# Nanobody changes against a Clostridiales carbohydrate-binding domain

A lysine on a loop near the start of the target chain marks one end of this site, and a glutamate-rich strand forms the other. The target is a carbohydrate-binding domain-containing protein from a Clostridiales bacterium, and the sequence may cover just one domain. All structures and outcomes here are computed, not measured, and real binding may differ.

Target: MEYSSFVFSNSPKWACVPSAIIEHWHWEGDKPFRPFSFAQLCGVYGKGLFVRLWSFEENPRCVCTKRDDPVYQDSCLELFLQLVPGNTAYINIEMNCKGVYLSQFGKKRMNRVFLKDCCKLEPVVYAFELEEDGGTAWGIELFLSEDLVSEIYGMEYTLQPCTFKGNFYKCGDKTPRAHYGAYFPVGSAALGFHNPSKFGSISLK

Starting nanobody: QVQLVESGGGLVQVGGSLRLSCVVSGSTFSDKTVGWYRQAPGKRREMVADITSTGTRIYAGSVKGRFTISRDNAKKTSYLQMNNVKPEDTGVYYCRLDDPEDYWGQGTQVTVSS

Modelled complex:
Amino acid sequence: MEYSSFVFSNSPKWACVPSAIIEHWHWEGDKPFRPFSFAQLCGVYGKGLFVRLWSFEENPRCVCTKRDDPVYQDSCLELFLQLVPGNTAYINIEMNCKGVYLSQFGKKRMNRVFLKDCCKLEPVVYAFELEEDGGTAWGIELFLSEDLVSEIYGMEYTLQPCTFKGNFYKCGDKTPRAHYGAYFPVGSAALGFHNPSKFGSISLK
Amino acid sequence: QVQLVESGGGLVQVGGSLRLSCVVSGSTFSDKTVGWYRQAPGKRREMVADITSTGTRIYAGSVKGRFTISRDNAKKTSYLQMNNVKPEDTGVYYCRLDDPEDYWGQGTQVTVSS
């Protein structure tokens, strides 16, 4: 299982970007909640990575208001990226429906550093709403600049066609029906998305 | 030669309404995404709304419930209905056609006054 996308010259051509369907639900109770949820990722030469995530979740929970609040308790869309070959450290960015986010970096679930504590630059996060026949989705667009990724990893990072590891998630720990969805399956291990061995392959061409 | 011509900009009072139009010539239209972006002085250009060839509509969170994008494929025209406008809606509004290359209009000024 692999997610394949593109690097564009000037701006994201979202109509050309494949949608990842977040459809592997984990740790479910007796009455599962599986809101239709999707992600798109692409690159733009000279700029960085652009990501959209959206969910047809009605009445999303949105209590968090400050950067690095525990947005995973809200209705939440998440991106985990292991961008540098040979380096097991990965970035996690977790976002609620108003674009409040937490962002961290590290090799494991434990001992992660918040990006605000190690970087001068920050992710750019925008909330959006998507309407189509059959429903309305809340969504987030995320931009990770080449310069930000360079600060995070402590090396020059230039976006080019490449293959890396990562995953897309939908969750909501304190929503009325807690739910945990992934694009790449996480498996039946203990609760948690922080399992780098289950990250999938993401390719840009 | 592809051209995008915006119209309908102007001065509008807080809480008022304005309708922008974008007429496309020199390209096919019905198979493309058309959208509206805006730029305030000292800020970067930001997406306001897109409408895809299949009719999916995408809105920035800041305009949710106030703005409506639509299209008329027979006239190769996109519309942005701006209701309950706020001072932060002030800026130059650009039409964009998402072809293999980006095409942009020249922009139309919207100014929201109290």

Numbering is sequential along each chain, not by an antibody scheme. In the starting model, the binder's CDR2 lies along the target strand from A127 to E132. The backbones of binder R57, Y59 and framework G61 hydrogen-bond to those of target E131, E129 and A127, and framework K64 forms a salt bridge with E129. In CDR3, binder R96, D98 and D102 gather around target S11 and the lysine, K13.

## I58→V

With I58→V in CDR2, the candidate scores below the starting design. Both side chains rest against target F128 and L130, but valine is one carbon smaller and probably covers this hydrophobic patch less fully.

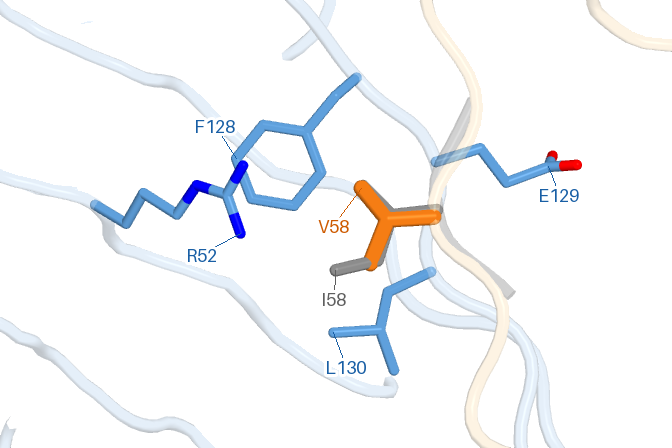
I58→V beside target F128 and L130, with the old side chain gray, the new one orange and target residues blue. Dashes in these pictures mark polar contacts in a single prediction; the discussion ignores those that don't recur across predictions.

## I58→L and Y59→R

Predicted binding is essentially unchanged by I58→L with Y59→R. Leucine keeps the packing on target F128 and L130. Arginine retains the backbone bond to E129 and trades tyrosine's packing on E131 for salt bridges with both glutamates. These bring no net gain, though the two changes could offset each other.

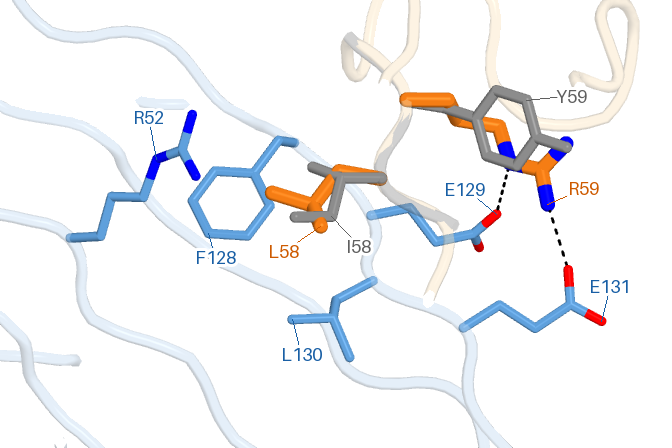
I58→L and Y59→R near target F128, E129, L130 and E131.

## I58→H and E101→D

Together, I58→H and E101→D score far below the start, and the complex cannot be modelled reliably. Binder E101, in CDR3, only grazes target K13, so polar histidine against F128 and L130 is the likelier cause, though it is not tested alone.

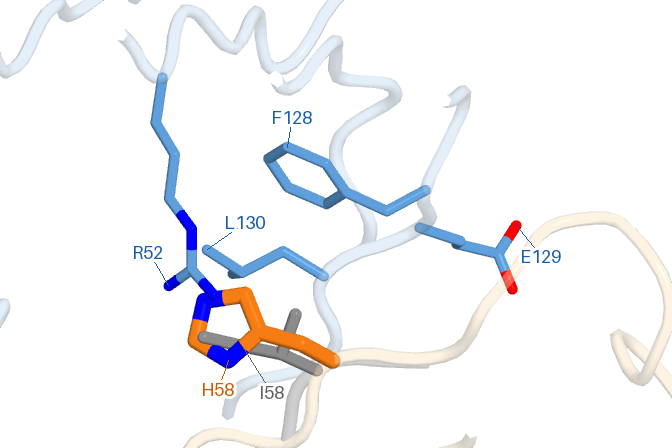
I58→H beside target F128 and L130.

## P100→N

P100→N in CDR3 scores about level with the start. Proline and asparagine both merely brush target K13, so the new amide seems to find little to do. The starting design remains the best design so far.

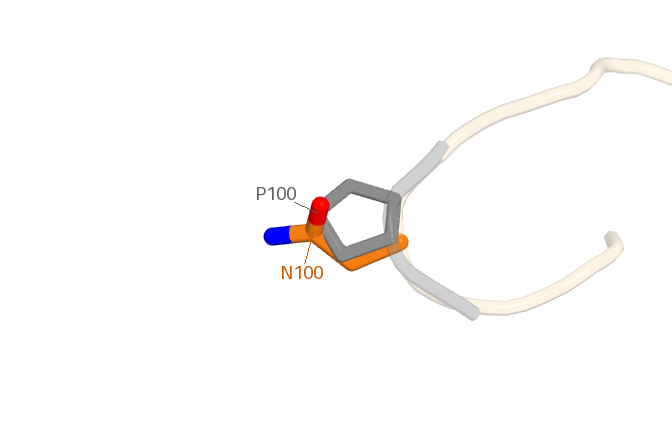
P100→N, with no target residue near enough to draw.

## R57→G and I58→V

Predicted binding is greatly reduced by R57→G with I58→V, and the binder's placement becomes uncertain. Glycine removes the salt bridge to target E131 and may loosen the backbone that pairs with it. Valine alone costs less, which implicates the loss of arginine.

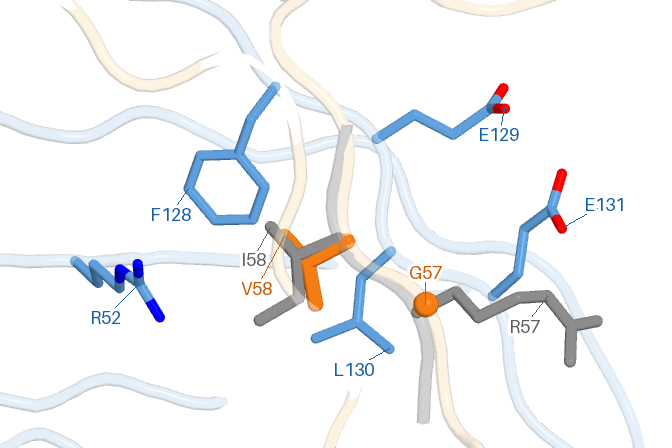
R57→G and I58→V laid onto the earlier pose, near target F128, L130 and E131.

## R57→P and D102→R

The candidate with R57→P and D102→R falls far below the start and has no dependable pose. Proline lacks both arginine's charge and the backbone NH used in strand pairing. Binder D102 hydrogen-bonds to target S11 and pairs with K13, which arginine would tend to repel. Either change could be responsible.

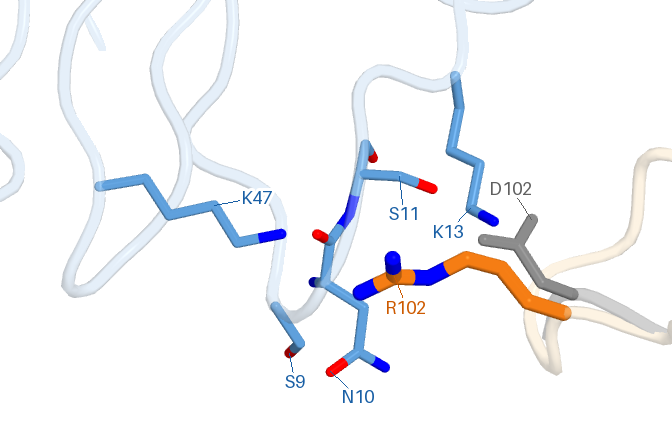
D102→R laid onto the earlier pose, near target S11 and K13.

## R57→N and I58→E

R57→N with I58→E sharply reduces predicted binding, leaving no trustworthy arrangement. Asparagine cannot form the salt bridge to target E131, while glutamate brings negative charge to a hydrophobic patch on an already acidic strand. Both are plausible liabilities.

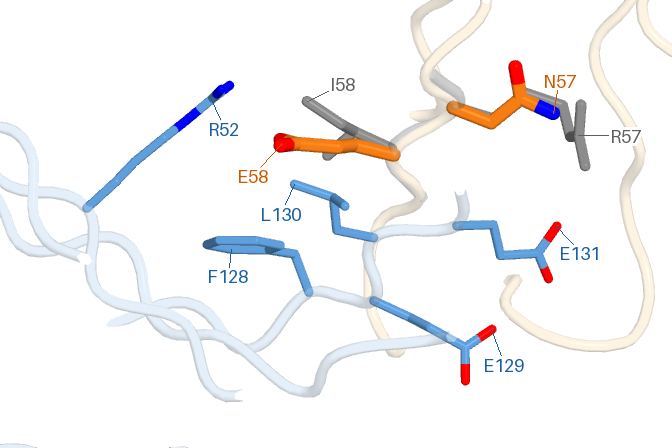
R57→N and I58→E laid onto the earlier pose, near target F128, L130 and E131.

## R57→N and D98→W

Pairing R57→N with D98→W also scores far below the start, without a convincing complex. Binder R57 loses the charge that complements target E131, and bulky tryptophan replaces an aspartate paired with K13. Their separate costs are unknown.

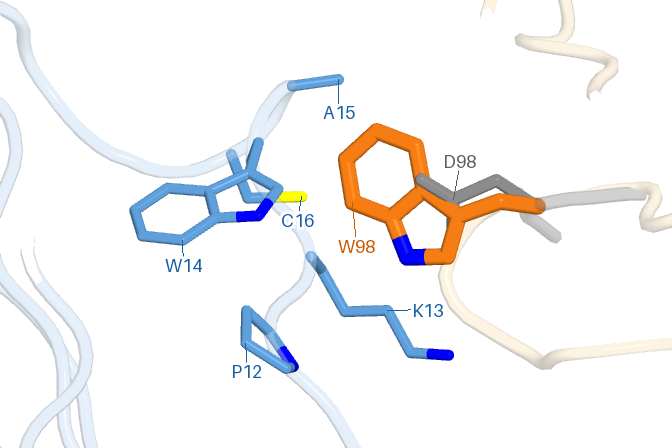
D98→W laid onto the earlier pose, near target K13, W14 and A15.

## T56→K

T56→K in CDR2 reduces predicted binding. Lysine keeps threonine's packing on target L130 and E132 and turns the hydrogen bond with E132 into a salt bridge. These contacts look favorable and do not explain the drop.

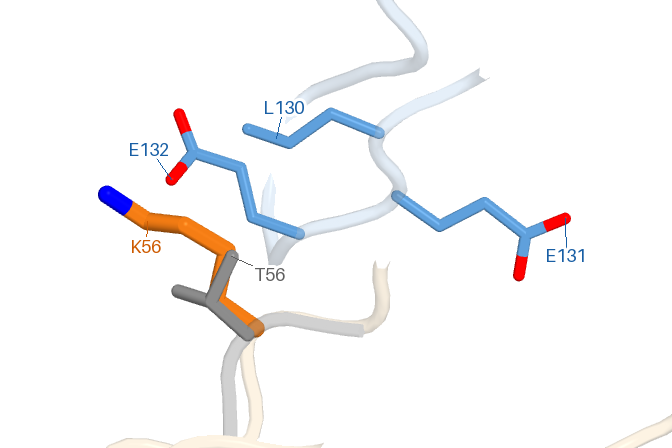
T56→K beside target L130 and E132.

## I58→Y and R96→E

With I58→Y and R96→E, the candidate scores far below the start and cannot be placed with confidence. Binder R96 hydrogen-bonds to target S11 but sits near the like charge of K13, so glutamate might seem suitable. Any benefit is hidden, perhaps because tyrosine crowds F128 and L130 or the S11 bond is lost.

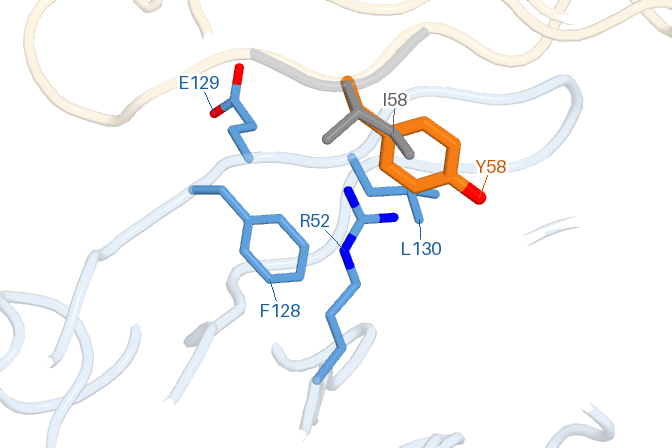
I58→Y laid onto the earlier pose, near target F128 and L130.

## R57→S

R57→S alone greatly reduces predicted binding, and no reliable pose remains. Serine could still offer backbone bonding to target E131, so arginine's length or charge appears to matter. This may also account for much of the loss in the earlier pairs that replace R57.

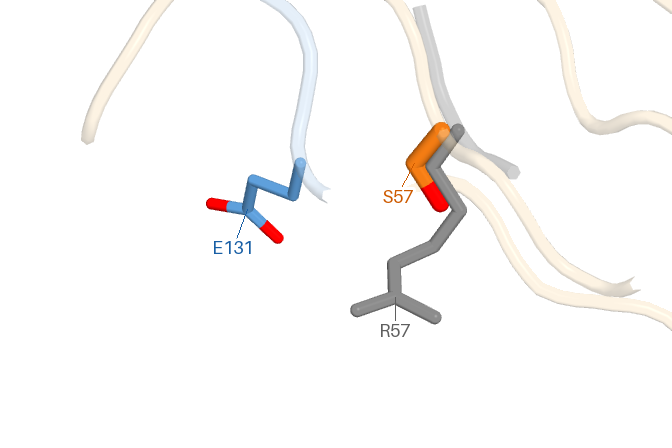
R57→S beside target E131.

## T56→R and R57→K

Predicted binding is improved by T56→R with R57→K, and this becomes the best design so far. Binder R56 packs on target L130 and E132 and replaces threonine's hydrogen bond with a salt bridge to E132. K57 keeps the backbone bond to E131 but loses the salt bridge, so that pairing is dispensable here. A long, positive side chain near the acidic strand may suffice. Neither change can take sole credit.

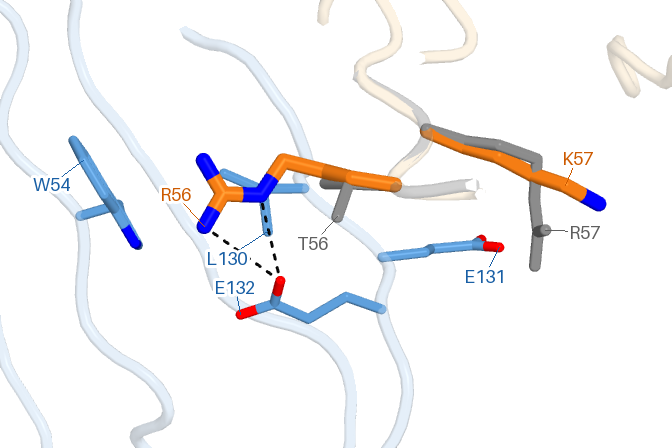
T56→R and R57→K near target W54, L130, E131 and E132.

## R56→H and I58→W

R56→H with I58→W scores far below the new best design so far, with no credible placement. Histidine is shorter and mostly neutral, a poor substitute in the salt bridge to target E132. Tryptophan may be too large for isoleucine's place against F128 and L130.

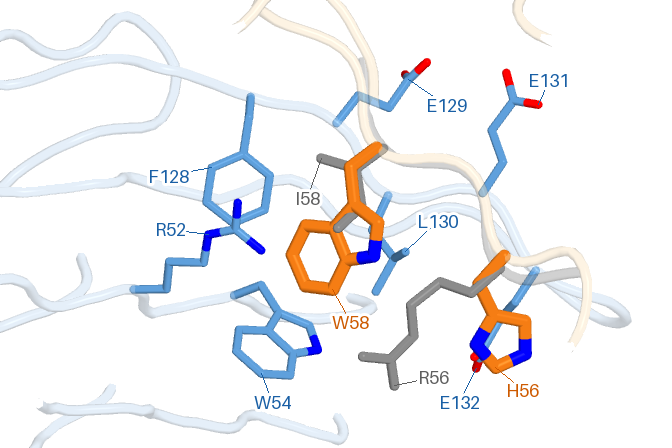
R56→H and I58→W near target F128, L130 and E132.

## P100→I

P100→I scores above the best design so far and is carried forward with R56 and K57. Proline makes no consistent target contact in that design, and isoleucine only skims K13. The contacts do not explain the gain; a shift in CDR3 shape is one possibility.

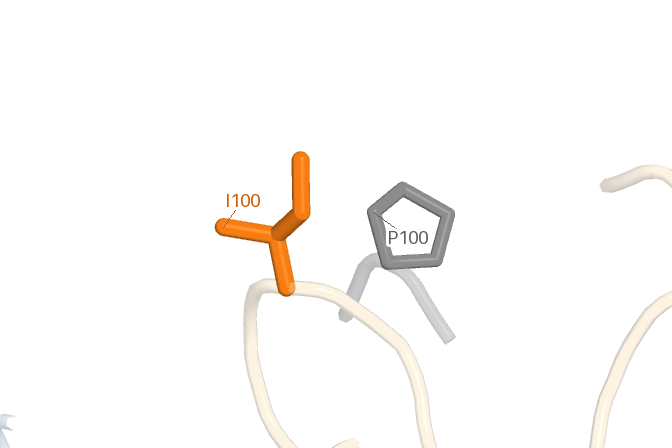
P100→I, with no target residue within drawing range.

## T52→Y and D98→E

Adding T52→Y and D98→E improves predicted binding, and both are kept. In CDR2, tyrosine reaches target A15, where threonine makes no lasting contact. Binder E98 packs against K13 in place of aspartate's salt bridge. Elsewhere, binder K57 takes over from Y59 in packing on E131, and R96 loses its bond to S11. The added packing may outweigh the lost polar contacts, but the two changes are not separated.

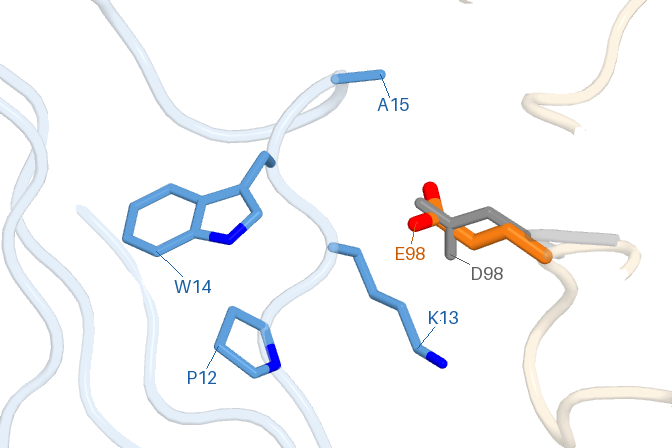
D98→E near target P12, K13, W14 and A15.

## Y52→T and R56→T

Restoring both threonines, through Y52→T and R56→T, scores below the best design so far. The contact with target A15 disappears, and the salt bridge to E132 reverts to a hydrogen bond. Packing on E131 passes from binder K57 back to Y59, and K64 regains a salt bridge with E129. At least one of Y52 and R56 evidently helps.

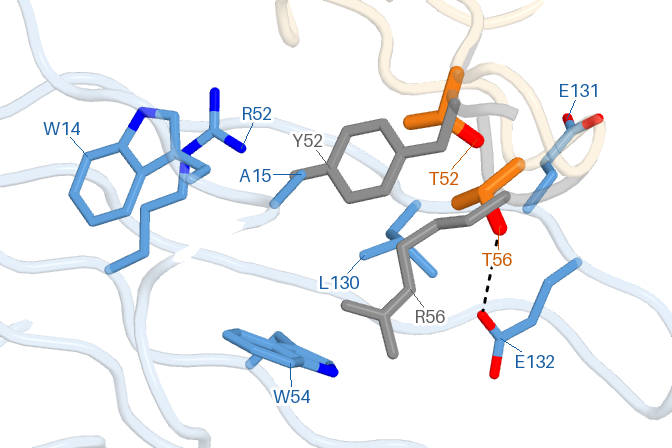
Y52→T and R56→T near target A15, L130 and E132.

## R56→I

Predicted binding is reduced by R56→I. Isoleucine still packs on target L130 and E132 but cannot form the salt bridge. Binder K64 pairs with E129 and R96 bonds to S11 again, without making up the difference. Packing alone seems insufficient at position 56.

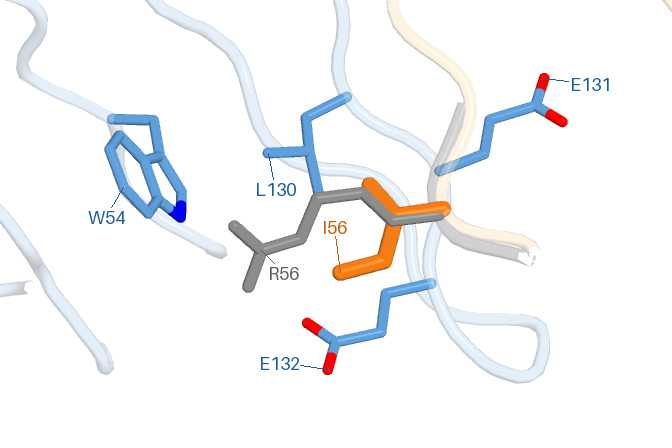
R56→I beside target L130 and E132.

## R56→L

R56→L scores far below the best design so far. Leucine touches target L130 but loses E132 entirely, even as binder K64 regains its salt bridge to E129. Since isoleucine keeps some E132 contact and loses less, engaging that glutamate probably matters.

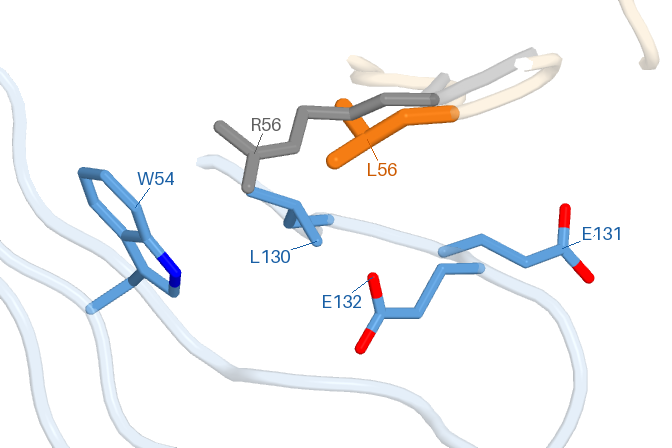
R56→L near target L130 and E132.

## The final design

The best design overall carries T52→Y, T56→R, R57→K, D98→E and P100→I. It scores far above the start, and its interface is modelled with confidence.

Final nanobody: QVQLVESGGGLVQVGGSLRLSCVVSGSTFSDKTVGWYRQAPGKRREMVADIYSTGRKIYAGSVKGRFTISRDNAKKTSYLQMNNVKPEDTGVYYCRLEDIEDYWGQGTQVTVSS

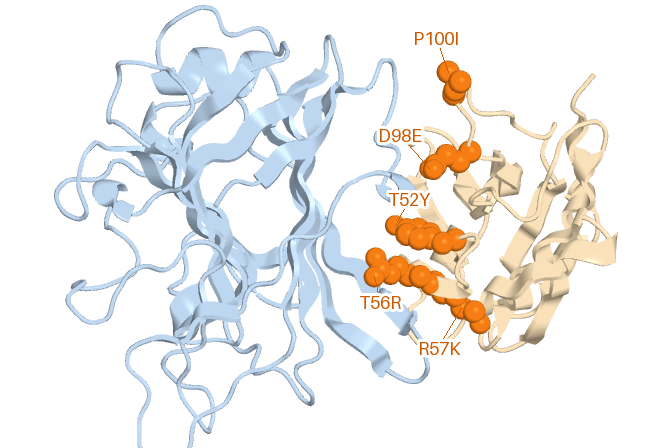
The whole final complex, with the target pale blue, the binder pale orange and side chains that differ from the start as orange spheres.

## What this target wants from a binder

The predictions favor a binder whose positions 57, 59 and 61 pair backbone to backbone with target E131, E129 and A127. Position 57 appears to need a long, positive side chain, arginine or lysine. Position 58 suits a medium-sized hydrophobic residue against F128 and L130: isoleucine, or possibly leucine. At 56, arginine is favored for combining packing on L130 with a salt bridge to E132. Charge alone seems insufficient, since lysine there scores below threonine in the starting design.

At the other end, the favored design meets target K13 with acidic E98 and D102 and the backbone of D99, while D102 also bonds to S11. Binder Y52 reaches A15, though its benefit is seen only alongside other changes. Isoleucine is favored at 100 for reasons the contacts leave open.

The predictions argue against short, uncharged residues at 57, purely hydrophobic ones at 56 and valine at 58. Polar or aromatic residues at 58, and loss of the acid at 98 or 102, are also suspect, although they appear only in paired changes. Extra salt bridges are no guarantee of better predicted binding.